# Fitting a minibinder to a DUF4166 domain

Leucine, isoleucine, methionine and tryptophan offer a partner plenty of nonpolar surface but few directional interactions to fix its orientation. That is the problem posed by this site on a DUF4166 domain-containing protein from Steroidobacteraceae, where such residues lie alongside a threonine and positively charged arginines. The binder is a 78-residue miniprotein that meets the site with three strands and a loop.

Target sequence: MSATSLYSKILGPAFERLAPALKSIHDARCAKRFVGRCDIRGGGLIARTIARLAGLPIAQTDVPIEVTVNTTDANEHWIRKFGSQRMQSRLTCRRQRVEERLGPLVLTFTLSADRERIVWSLYSARLALLPLPVTWLLECAATESVHDGRYGFDVSAAMRGVGLIVHYKGWLVEHHG

Starting binder sequence: MPKYTKEEVNSLKKEGKKAFEKFKKKYPDDEVTAMDFLVDLPDDDGNNLLALLVFIIVKDKNGKRKGDPKQFLIVKKR

All structures and binding effects here are computational predictions that only experiments could confirm. Each variant is built on the running best, initially the starting design, and is compared with it.

## The second strand

The substitution p.Phe55Val replaces a binder ring that rests against target Ile50 and Met159. Computed binding goes down sharply, and the starting design remains the running best. The variant cannot be placed reliably on the target, so its contacts are unknown. Valine is still hydrophobic, but it is probably too short to fill the space between these target residues.

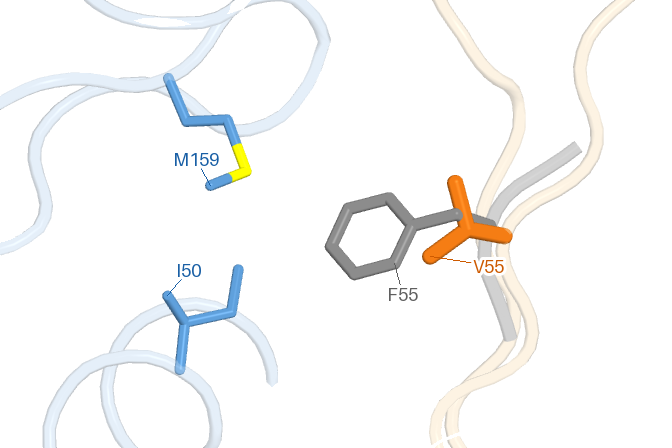
The p.Phe55Val variant is laid onto the earlier pose beside target Ile50 and Met159, with the old side chain gray, the new one orange and target residues blue. Only one of the repeated predictions is pictured each time, with dashes for its possible hydrogen bonds; the description keeps to bonds found in a majority of the models.

Farther along the strand, p.Ile57Phe changes a binder residue that touches target Trp136. The substitution is computed to be favorable and joins the running best. Phe57 keeps the same partner, so the gain may come from a better fit, with a flat aromatic ring offering the tryptophan more surface than a branched chain does.

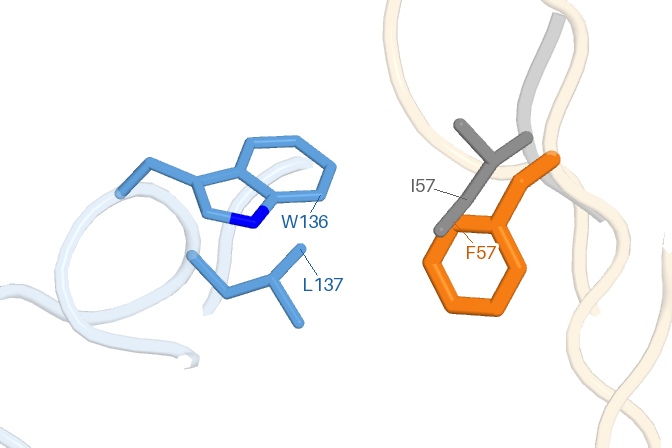
The p.Ile57Phe substitution is shown with target Trp136 and Leu137.

## The first strand and the target helix

Binder Val39 nestles against Thr49, Arg52 and Leu53 on a target helix, and p.Val39Lys puts a long, positive side chain there. This variant is expected to be a much weaker binder and is set aside. No dependable bound arrangement emerges. Lysine would likely have to shed water against the helix while approaching the like charge of Arg52.

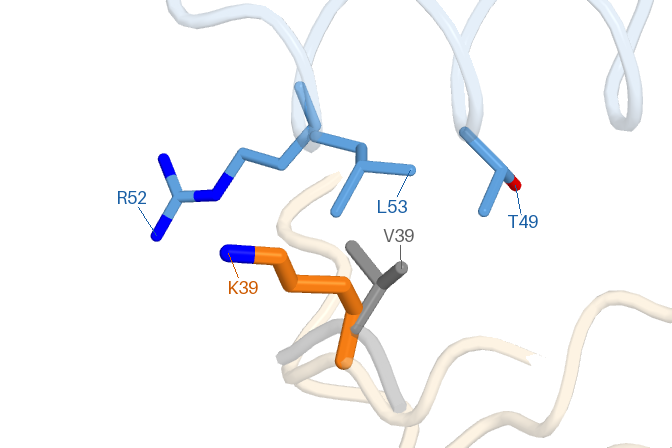
The p.Val39Lys variant is overlaid on the earlier pose near target Thr49, Arg52 and Leu53.

With p.Asp36Leu, the binder exchanges an aspartate that has no consistent target contact for a hydrophobic residue. Computed binding goes down, so Asp36 stays. Leu36 finds no lasting partner either, although binder Leu41 gains contacts with target Leu45 and Arg48. These contacts do not explain the decline.

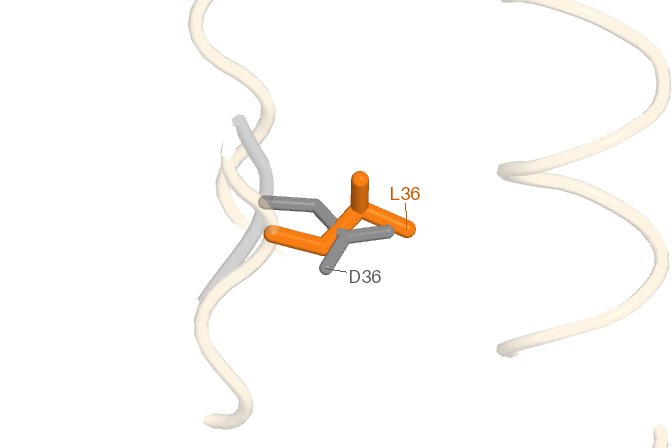
The p.Asp36Leu substitution is shown with no target residue near enough to draw.

The same exchange farther along, p.Asp40Leu, alters a binder residue linked to target Arg52 by a backbone hydrogen bond. It is computed to be strongly unfavorable and is dropped. Leu40 makes no persistent contact, and binder Val39 loses touch with Arg52, while binder Gln71 gains a hydrogen bond to the backbone of target Arg160. A side chain can influence where the backbone lies, so aspartate may help hold this stretch in position beside Arg52.

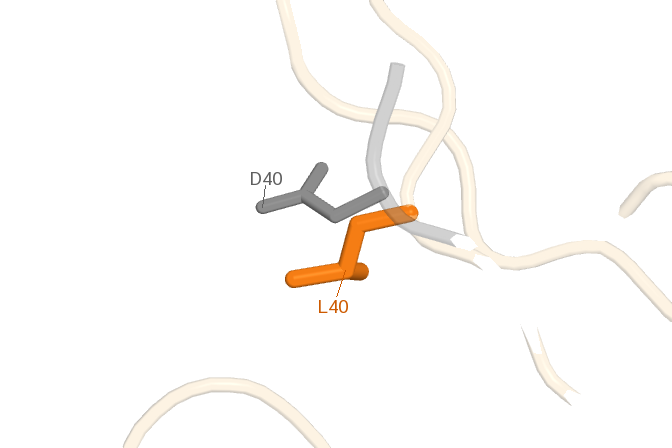
The p.Asp40Leu substitution appears without target residues, none being close enough to include.

## The loop and the third strand

In the binder's loop, Pro69 lies against target Trp136 and Leu137, and p.Pro69Asp replaces its ring with an acidic side chain. Computed binding falls steeply, leaving the running best unchanged. The prediction settles on no trustworthy complex. Proline both restricts the backbone and supplies a compact nonpolar surface, so aspartate may loosen the loop as well as push a charge against hydrophobic neighbors.

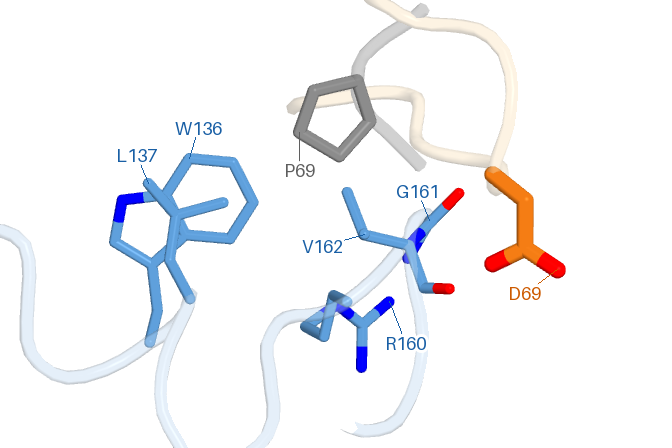
The p.Pro69Asp variant is laid onto the earlier pose among target Trp136, Leu137, Arg160, Gly161 and Val162.

On the third strand, p.Val75Leu lengthens a binder residue that has no regular contact with the target. The variant is expected to be a stronger binder and becomes the running best, now carrying Phe57 and Leu75. The leucine just grazes target Leu45. Its extra reach may extend the hydrophobic interface, though so light a contact is only a tentative explanation.

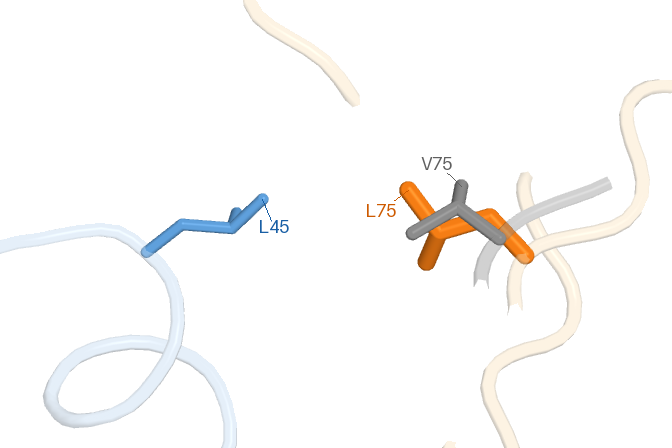
The p.Val75Leu substitution is shown beside target Leu45.

Back in the loop, p.Arg65Glu reverses the charge of a binder residue that leans on target Trp136. Computed binding is essentially unchanged, and the running best keeps Arg65. Glu65 also rests on the tryptophan. Both side chains have methylene groups before their charged ends, which suggests that this contact depends little on the sign of the charge.

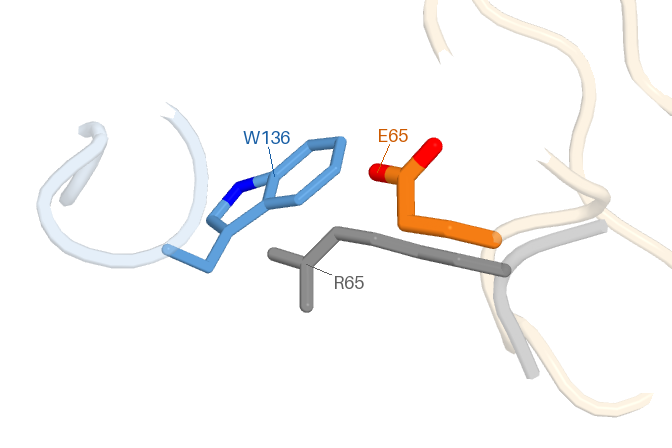
The p.Arg65Glu substitution is shown next to target Trp136.

The substitution p.Pro69Asp now recurs in the binder that carries Leu75, again removing the proline that meets target Trp136 and Leu137. It is computed to be highly unfavorable here too, and Pro69 stays. The binder's placement is once more uncertain. Whatever Leu75 contributes, it apparently cannot offset this change to the loop.

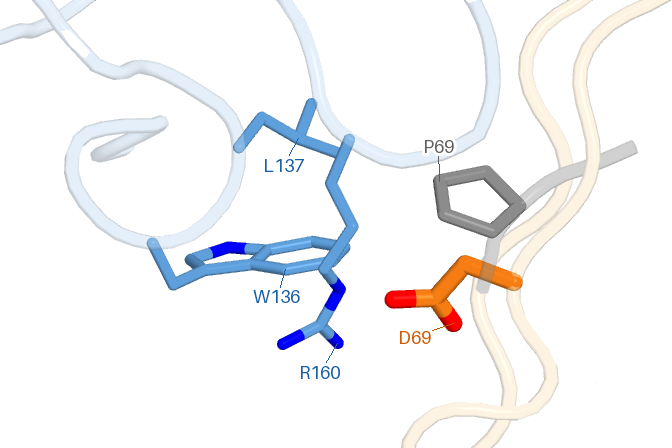
The p.Pro69Asp substitution is shown with target Trp136, Leu137 and Arg160.

## Across the face of the strands

One variant combines p.Phe55Leu with p.Leu73Met. Binder Phe55 contacts target Ile50 and Met159, while binder Leu73 sits against target Leu45, Ile46 and Thr49. Computed binding drops far below that of the running best, and neither substitution is kept. There is no reliable complex to inspect, and the two effects cannot be separated. A need for bulk at position 55 would fit both this result and the valine variant, but the flexible methionine could also contribute.

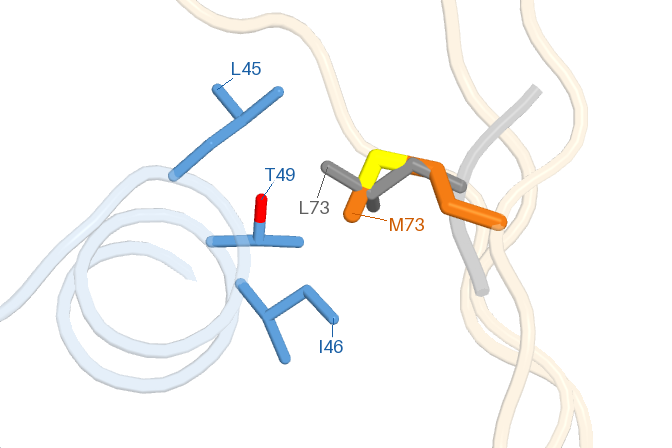
The p.Leu73Met substitution is shown against target Leu45, Ile46 and Thr49.

Another pair, p.Val39Tyr and p.Leu53Val, enlarges one binder side chain and shortens another. Binder Val39 touches target Thr49, Arg52 and Leu53, and the binder's own Leu53 touches target Thr49 and Ile50. The result is expected to be a far weaker binder and is discarded. Its position on the target is unresolved. Tyrosine might crowd the helix and valine might leave a gap, but either or both could be responsible.

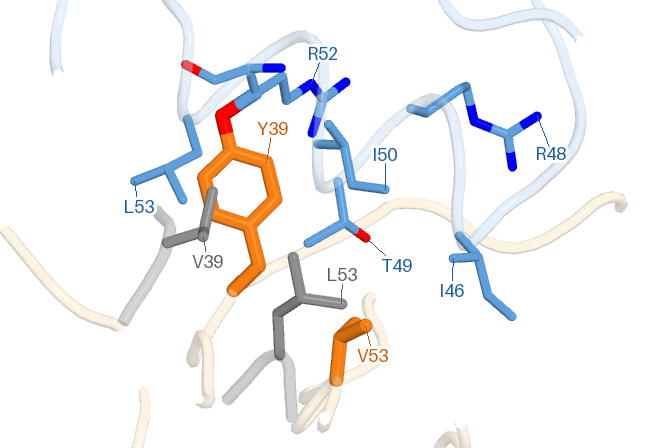
The p.Val39Tyr and p.Leu53Val substitutions are shown with target residues including Thr49, Ile50, Arg52 and Leu53.

On the first strand, p.Phe37Arg replaces the binder ring that meets target Leu53. Computed binding goes down by a wide margin, so Phe37 is retained. The variant yields no convincing bound structure. Arginine's charged end is costly to remove from water, and a leucine neighbor probably offers it little in return.

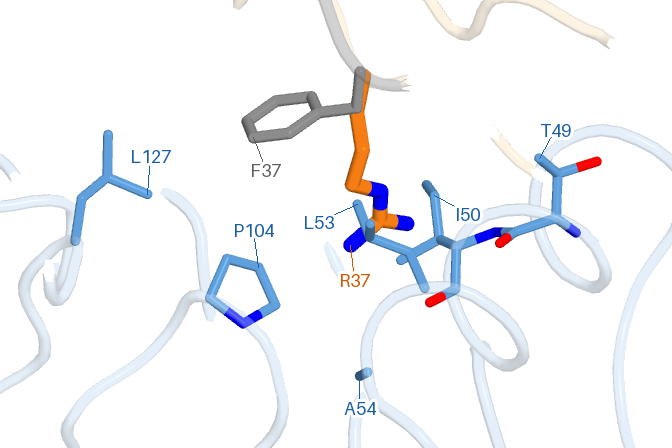
The p.Phe37Arg variant is superimposed on the earlier pose near target residues including Leu53, Pro104 and Leu127.

Binder Leu53, in contact with target Thr49 and Ile50, changes alone in p.Leu53His. The substitution is computed to be very unfavorable and is not carried forward. His53 touches target Ile46 and Ile50 and forms a hydrogen bond to Thr49. However, binder Phe55 loses target Ile50 and Met159, and binder Gln71 loses target Val162. The polar ring seems to disturb the surrounding packing at a cost that its hydrogen bond does not repay.

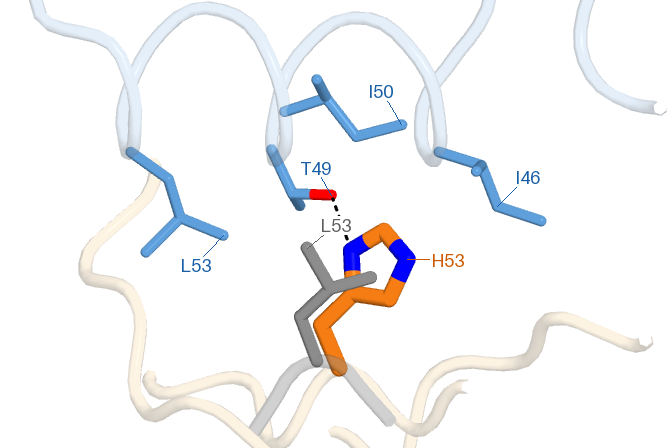
The p.Leu53His substitution is shown among target Ile46, Thr49, Ile50 and Leu53.

## Around the target's arginines

The loop substitutions p.Arg65Leu and p.Asp68Ser come together. Binder Arg65 lies on target Trp136, while binder Asp68 contacts target Arg160 and Gly161 and forms a salt bridge with that arginine. Computed binding declines greatly, and both original residues stay.

Leu65 still meets Trp136, but Ser68 only brushes Trp136, Arg160 and Gly161, and binder Phe57 loses its contact with the tryptophan. The missing salt bridge is a plausible cause. Still, neither substitution is tested alone, and tolerance of glutamate at position 65 does not establish tolerance of leucine.

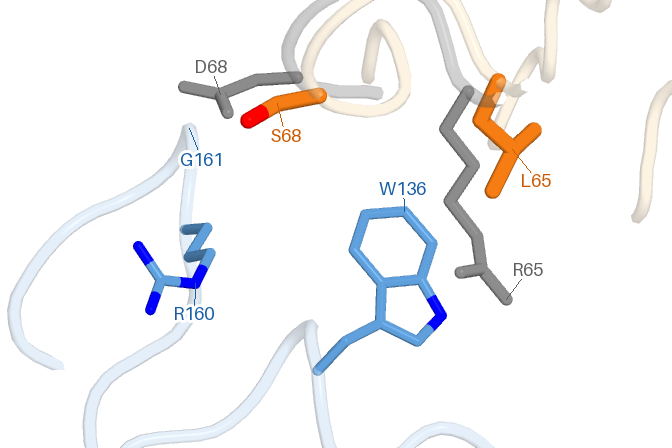
The p.Arg65Leu and p.Asp68Ser substitutions are shown with target Trp136, Arg160 and Gly161.

The pair p.Asn48Glu and p.Gln71Ile alters the second and third strands. Binder Asn48 has no sustained target contact, whereas binder Gln71 lies against target Ile46 and Val162. Computed binding goes up, and both substitutions enter the running best.

Glu48 just reaches target Arg52, and Ile71 lightly contacts target Ile46, Met159, Arg160 and Val162. Binder Met35 also parts from target Leu132. Glutamate may attract the arginine, and isoleucine may suit its largely nonpolar surroundings, but the contacts are faint and neither substitution can be credited alone.

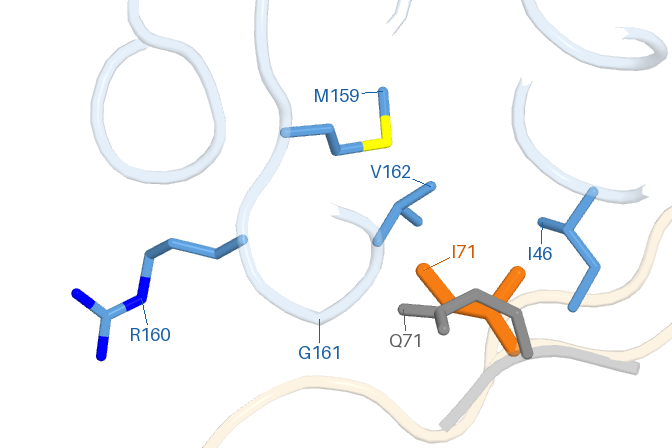
The p.Gln71Ile substitution is shown with target Ile46, Met159, Arg160, Gly161 and Val162.

## The whole interface

The best design overall carries p.Asn48Glu, p.Ile57Phe, p.Gln71Ile and p.Val75Leu. It is expected to be a much stronger binder than the starting design, and its interface is predicted with confidence.

Final binder sequence: MPKYTKEEVNSLKKEGKKAFEKFKKKYPDDEVTAMDFLVDLPDDDGNELLALLVFIFVKDKNGKRKGDPKIFLILKKR

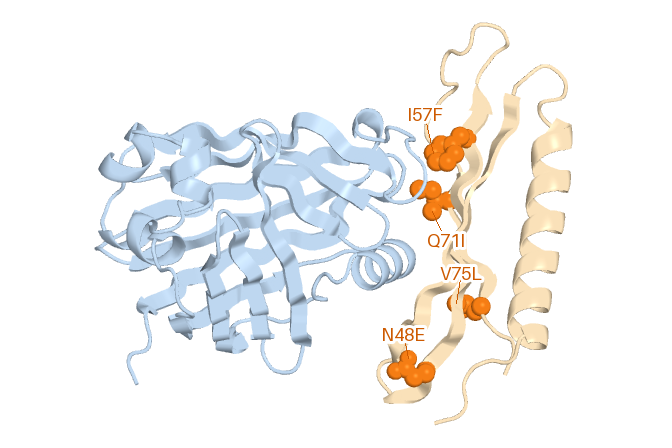
The final complex is shown with the target pale blue, the binder pale orange and side chains that differ from the start as orange spheres.

The predictions favor a hydrophobic binder face over the target helix: Phe37 against target Leu53 and Pro104, compact Val39 beside Thr49, Arg52 and Leu53, leucines at binder positions 53 and 73, and a large ring at 55 spanning Ile50 and Met159. Around target Trp136, they favor an aromatic residue at binder position 57 and proline at 69, while position 65 accepts arginine or glutamate. At the margins, they prefer binder Leu75 and the combination of Glu48 with Ile71.

They also favor keeping the binder's polar anchors, Asp40 with its backbone hydrogen bond to target Arg52 and probably Asp68 with its salt bridge to target Arg160. They weigh against charged or polar replacements at binder positions 37, 39, 53 and 69, against a smaller side chain at 55, and against trading the aspartates at 36 and 40 for leucine.